Interviewer: The target is an SCP domain-containing protein from Alphaproteobacteria: MSRQWARRVLGVVLLASAPAIMGASDFTGRFEQRVLAAHNRERSALGIAPLRWDPALAASARLWAAHLSASGRFEHAPERADEPQGENLWAGTRGYYGLEAMVDGWVREKRYFRPGTFPHNSTTGRVEDVGHYTQLVWRETRRVGCALASGTREDVLVCRYSEAGNYIGERPF

The starting nanobody, numbered sequentially along its chain, is: QLQLVESGGGLVQAGGSMRLSCAASRNFSNYPAGWHRQAPGKQRELVAKISGTKTKYADSVKGRFTISRDNTKNTVYLQMNSLKVEDTAVYYCAAFRVYSLEFYWGQGTQVTVSS

The two are predicted to dock like this:
């Protein structure tokens, strides 16, 4: 049984009107721009080169997000043998969280982050408490692609990263 | 549980060569793997890593060391050429899963480079 480190946010259940889904091309353009900007706001604050969008990473993220949404499971994909990718997962109450809030859920792990060599970057002693953040700010990671899937009760965000971060013996930045 | 066993270490003269092997107890072809070393009084440091077809080396060993992998033998190698006294250390094999944060280490093999 593989250990899954993914953050499931237990949100306050408020019944709000579901926002209208924008058209496919408009949604795609705004989705990519917003998710990328949320990543790059933190990276810029650290003086780290910005990520660029990678459509192939996004396509692979879409396949996994669809799987999670359909199955109801919340788990990382099987790791790739040919080229490792990083992966961050987020799940929360459908329609309640905006994209920036989802990414901020990963960025807020910063409060437990200490500089140093991975996996020794958590003030809590557990690398799982910072592992989304360390991937998000990983200096050698250059590309990201993400997808959002909506299930019956939850939205699921999957982001894939290349070069993969979170390598033992390297510093995130 | 994945187990890693290093072999091939020992005493070698400066300028010499040595090949380390890291045998895994089961298939680990989808694990990024690497070699780390710890000299007396120092922290463990990355020497070389391999993920899929990509390799990366510490600056201090570039051009002298080569990491390679034979998935049919569940083995990762470190070919060390032009050895220097400062390469003296215990060398550890590591394998890990990026998503699940699983980390596996061998028990290490001593490499001693004499002048």
């Amino acid at each position: 049984m593989s250990r899954q480190w993914a953050r499931r946010v237990l949100g306050v259940v408020l019944l709000a009107s579901a926002p209208a889904i924008m058209g496919a091309s408009d949604f795609t353009g705004r989705f990519e721009q917003r998710v990328l900007a949320a990543h790059n706001r933190e990276r810029s604050a650290l003086g780290i080169a910005p990520l660029r969008w990678d459509p192939a990473l996004a396509a692979s993220a879409r396949l996994w997000a669809a799987h999670l949404s359909a199955s109801g499971r919340f788990e990382h994909a099987p790791e790739r043998a040919d080229e490792p990718q990083g992966e961050n997962l987020w799940a929360g109450t459908r329609g309640y969280y905006g994209l920036e809030a989802m990414v901020d859920g990963w960025v807020r792990e910063k409060r437990y982050f200490r500089p140093g060599t991975f996996p020794h970057n958590s003030t809590t002693g557990r690398v799982e408490d910072v592992g989304h953040y360390t991937q998000l700010v990983w200096r050698e990671t250059r590309r990201v692609g993400c997808a959002l899937a909506s299930g019956t009760r939850e939205d699921v965000l999957v982001c894939r990263y290349s070069e993969a971060g979170n390598y033992i013996g390297e510093r995130p930045f | 549980q994945l187990q890693l066993v290093e072999s091939g270490g020992g005493l070698v003269q400066a300028g010499g060569s040595m090949r380390l092997s890291c045998a895994a107890s089961r298939n680990f072809s989808n694990y990024p793997a690497g070699w780390h070393r710890q000299a007396p009084g120092k922290q463990r440091e990355l020497v070389a890593k391999i993920s899929g077809t990509k390799t990366k080396y510490a600056d201090s060993v570039k051009g002298r060391f080569t990491i390679s992998r034979d998935n049919t033998k569940n083995t990762v190698y470190l070919q060390m050429n032009s050895l220097k006294v400062e390469d003296t250390a215990v060398y550890y094999c590591a394998a890990f899963r990026v998503y699940s944060l699983e980390f596996y280490w061998g028990q290490g093999t001593q490499v001693t480079v004499s002048s």

Designer: Every structure and effect discussed here is predicted, and none comes from measurement.

Interviewer: Would the binder edits S51T, R97Y and Y99K disrupt binding?

Designer: No, predicted binding looks undisturbed, and the parent sequence stays. The binder loses the hydrogen bond from S51 to target Y167 and the salt bridge from R97 to target E79. Its new K99 pairs with E79 instead, which may compensate.

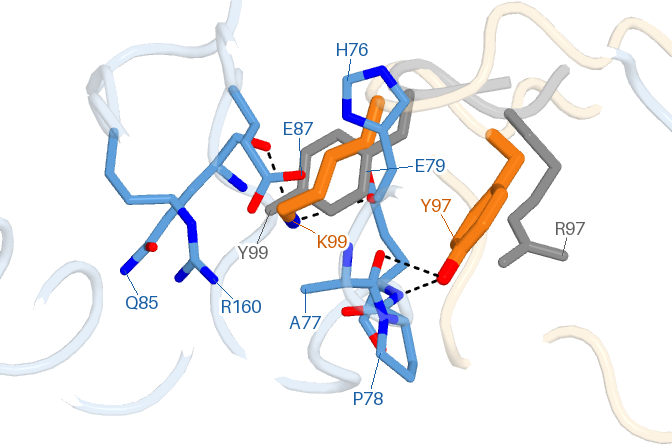
Y99K and R97Y near target H76, E79 and E87, with old side chains gray, new ones orange and target residues blue. These views use one predicted model apiece and draw its polar contacts as dashes; only those that persist from model to model count as bonds in the text.

Interviewer: Does a mutant with V98E, S100W and E102L retain, exceed or fall short of the parent sequence's binding?

Designer: It falls far short in the prediction, with no reliable pose. The backbone of binder V98 normally hydrogen-bonds to target E79, so a glutamate there might be repelled, but the edits cannot be separated.

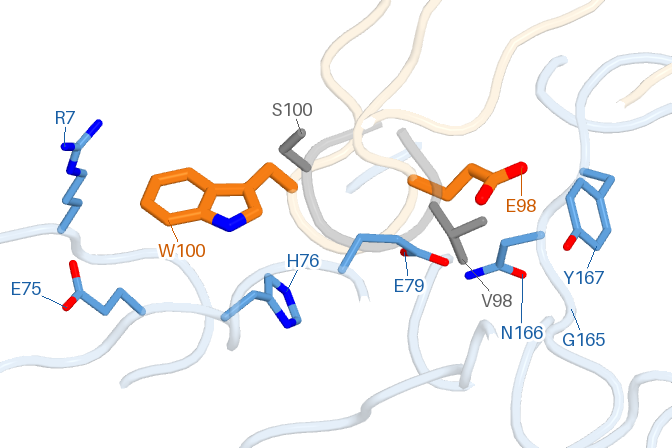
V98E and S100W near target H76, E79 and N166.

Interviewer: Would ordering S51Y, S100F and L101K give me a better binder?

Designer: No, a worse one is expected, and its placement is uncertain. Binder L101, in CDR3, rests against target W5, F118, V127 and E128, a mostly hydrophobic patch that may suit lysine poorly. The new aromatic rings could also crowd the interface.

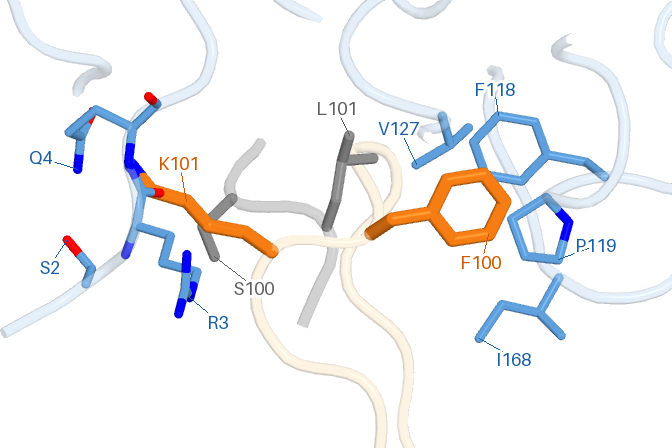
L101K and S100F overlaid on the parent pose, near target F118, V127 and I168.

Interviewer: Do K49F, F96V and R97N enhance binding?

Designer: No, they sharply reduce predicted binding, leaving no dependable pose. They remove the binder charges that pair with target E170 and E79, and shrink the side chain lying against target Y167 and I168. Any of these could matter.

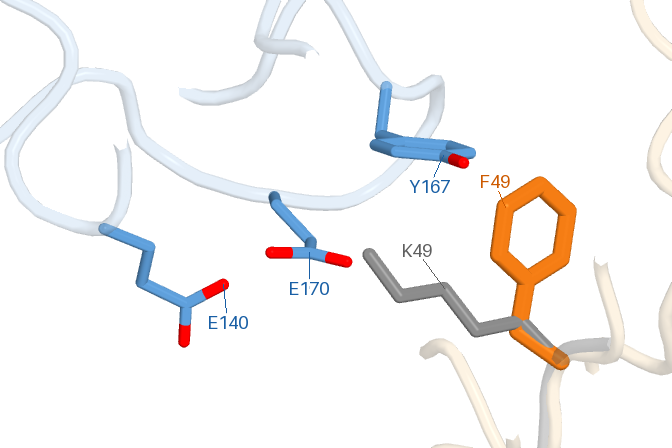
K49F overlaid on the parent pose, near target E140, Y167 and E170.

Interviewer: My colleague thinks K49D alone binds more poorly than the parent sequence. Is that true?

Designer: Yes, far more poorly, by prediction. Binder K49, in CDR2, lies against target Y167 and forms a salt bridge with E170. The mutant's contacts are uncertain, but aspartate presumably turns that attraction into repulsion.

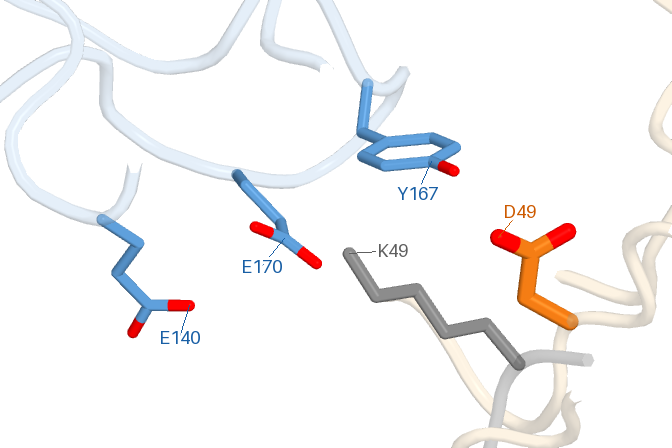
K49D near target E140, Y167 and E170.

Interviewer: Would K56G, F96E and R97K disrupt binding?

Designer: Yes, modelled binding weakens, and no clear pose emerges. Glycine cannot keep the salt bridges from binder K56 to target E140 and E170, while F96E puts a charge where a ring meets target Y167 and I168. Both are plausible costs.

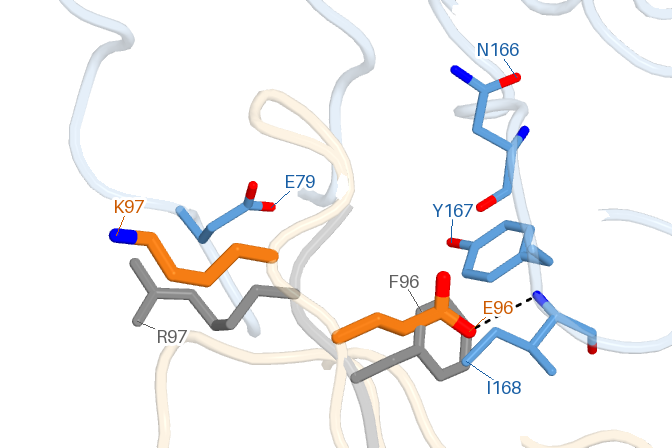
F96E and R97K near target E79, Y167 and I168.

Interviewer: Does a mutant with K56I, S100F and F103Y match, beat or trail the parent sequence?

Designer: It is predicted to trail far behind, without a trustworthy pose. The salt bridges of binder K56 are again forfeited. Added bulk at binder position 100, or a hydroxyl beside target F118, P119 and I168, may contribute.

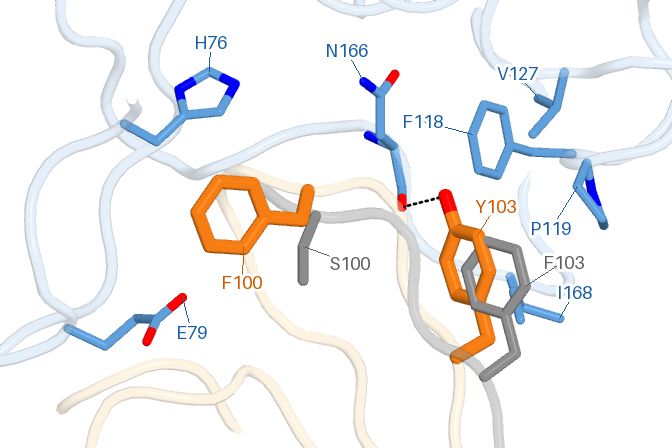
F103Y and S100F near target E79, F118 and I168.

Interviewer: Would ordering Y99R give me a better binder?

Designer: Yes, a far better one is predicted, and it becomes the parent sequence. In CDR3, the tyrosine lies along target H76 to E79 and Q85 to E87, hydrogen-bonding to the Q85 backbone. Arginine keeps that bond and adds others to the backbone of target A77 and P78. Binder N30 and S100 also gain backbone bonds, to target A81 and E79 respectively. Arginine's spread of hydrogen-bond donors probably suits these carbonyls and the acidic surroundings, outweighing the like charge of target R160 nearby.

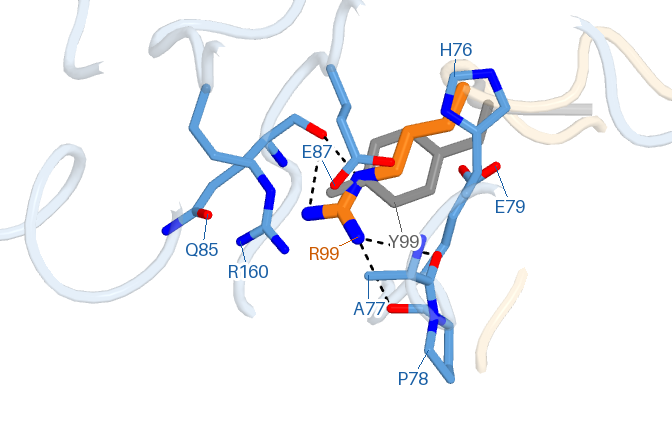
Y99R near target A77, P78, E79, Q85 and R160.

Interviewer: Does S51R enhance binding?

Designer: No, it reduces predicted binding. Binder S51 now hydrogen-bonds to the backbone of target A81. Arginine instead reaches target P84 and Y167 and pairs with E163, but binder N30 and G52 lose their backbone bonds to A81. The new salt bridge seems to come at the expense of a close fit.

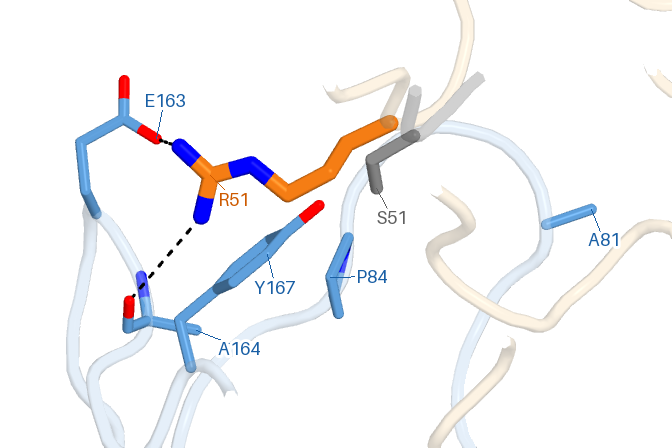
S51R near target A81, P84, E163 and Y167.

Interviewer: My colleague expects S51D, R97K and S100L to weaken binding. Do you agree?

Designer: Yes, the computed drop is large. Binder K97 still touches target E79, but position 100 loses its backbone bonds to target W5 and E79. Binder positions 30, 51 and 52 also lose their hydrogen bonds to target A81. These losses together may explain it.

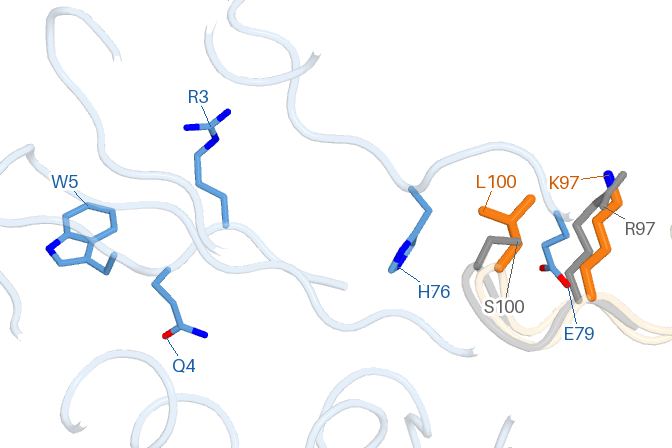
S100L and R97K near target W5, H76 and E79.

Interviewer: Would S51A disrupt binding?

Designer: No, predicted binding is about the same, and the edit is not kept. Alanine trades the hydrogen bond to target A81 for contact with P84, and binder N30 loses its bond to A81. The serine hydroxyl appears dispensable.

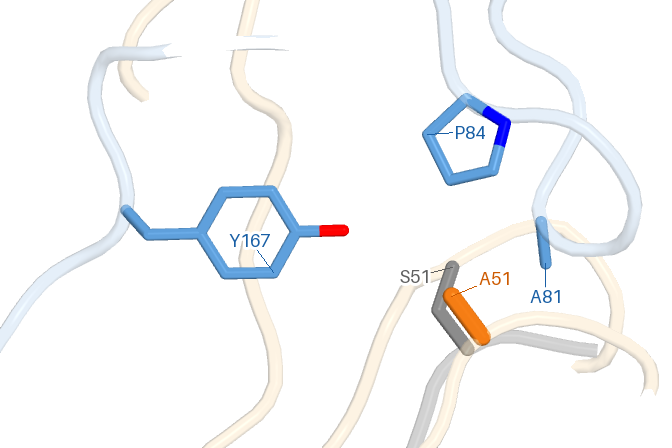
S51A near target A81, P84 and Y167.

Interviewer: Does a mutant with R97Y, R99E and F103I retain, exceed or fall short of the current binding?

Designer: It falls far short in the prediction, and its pose is unresolved. I suspect the charge reversal at binder position 99, which removes hydrogen-bond donors and sets an acid near target E79 and E87, though that edit is not isolated.

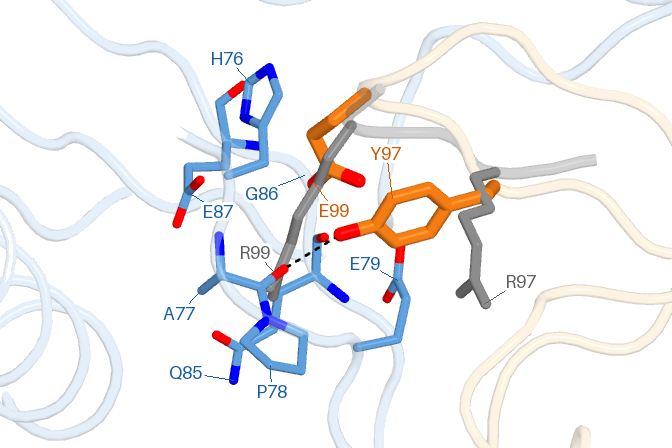
R99E and R97Y near target E79, Q85 and E87.

Interviewer: Would ordering N30S, S51A and F96Y improve on what I have?

Designer: Yes, this mutant is predicted to bind better and becomes the parent sequence. Binder S30 keeps the backbone bond to target A81, A51 meets target P84, and Y96 stays on target Y167 while leaving I168. Binder K56, V98 and L101 gain contacts with target E170, N166 and E128 respectively. Since S51A alone changes little, the gain probably involves the other edits or the combination.

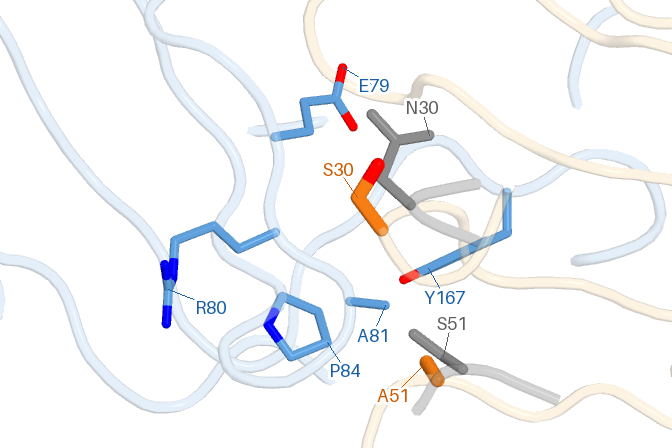
N30S and S51A near target A81, P84 and Y167.

Interviewer: Do A33V, T53R and R97H enhance binding?

Designer: No, they reduce modelled binding. Binder positions 33 and 53 make no lasting contact before or after. H97 adds a hydrogen bond to the backbone of target E79, but binder R99 loses its backbone bond to that residue, and S30 and G52 lose theirs to target A81. The loops may sit less snugly.

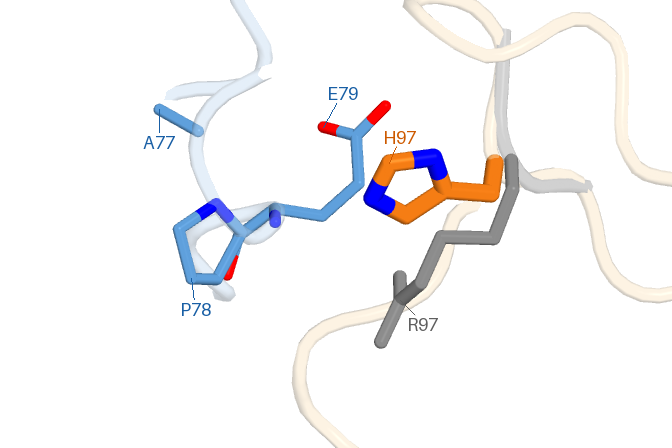
R97H near target A77, P78 and E79.

Interviewer: Is my colleague right that a mutant with T53R, K54S and F103A binds more poorly?

Designer: No, predicted binding is comparable, and the parent sequence stays. Binder R53 makes no stable contact, S54 gives up a salt bridge to target E163, and A103 leaves target F118 and only grazes I168. The contacts do not explain why this costs so little.

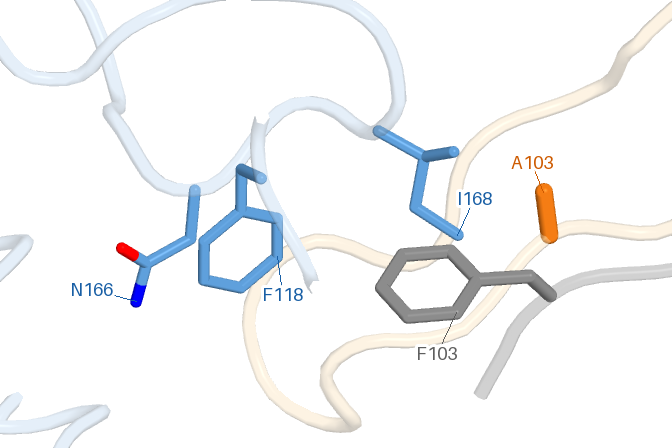
F103A near target F118, N166 and I168.

Interviewer: Which design comes out best overall?

Designer: The one carrying N30S, S51A, F96Y and Y99R, predicted to bind far better than the start: QLQLVESGGGLVQAGGSMRLSCAASRNFSSYPAGWHRQAPGKQRELVAKIAGTKTKYADSVKGRFTISRDNTKNTVYLQMNSLKVEDTAVYYCAAYRVRSLEFYWGQGTQVTVSS

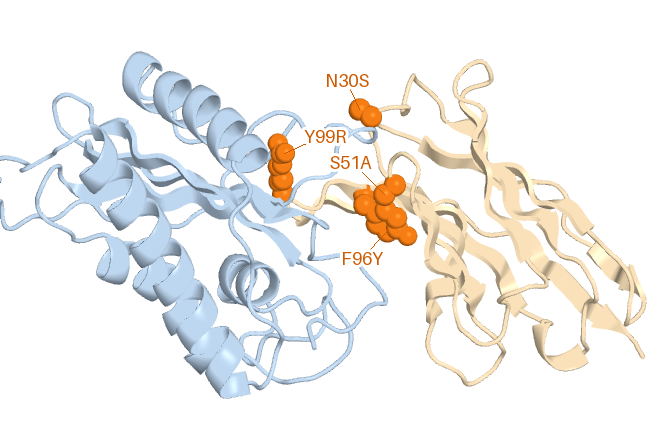
The final complex, with the target pale blue, the binder pale orange and side chains that differ from the start as orange spheres.

Interviewer: What does this target want from a binder?

Designer: The predictions favor well-placed positive side chains facing its acidic surface. The clearest cases are binder R99, bonding to the target backbone near E79 and E87, and binder K49, paired with target E170. Binder K56, facing target E140 and E170, probably helps too, although it only changes alongside other edits.

More tentatively, they favor an aromatic ring at binder position 96 against target Y167, and leucine at 101 against target W5, F118 and V127. Small, uncharged residues at binder positions 51 and 100 appear to preserve the backbone bonds around target A81 and E79, while binder K54 and F103 look less essential.

They disfavor an acid at binder position 49, probably acids at 51, 96, 98 and 99 as well, and bulky replacements that gain a side-chain contact at the cost of backbone hydrogen bonds.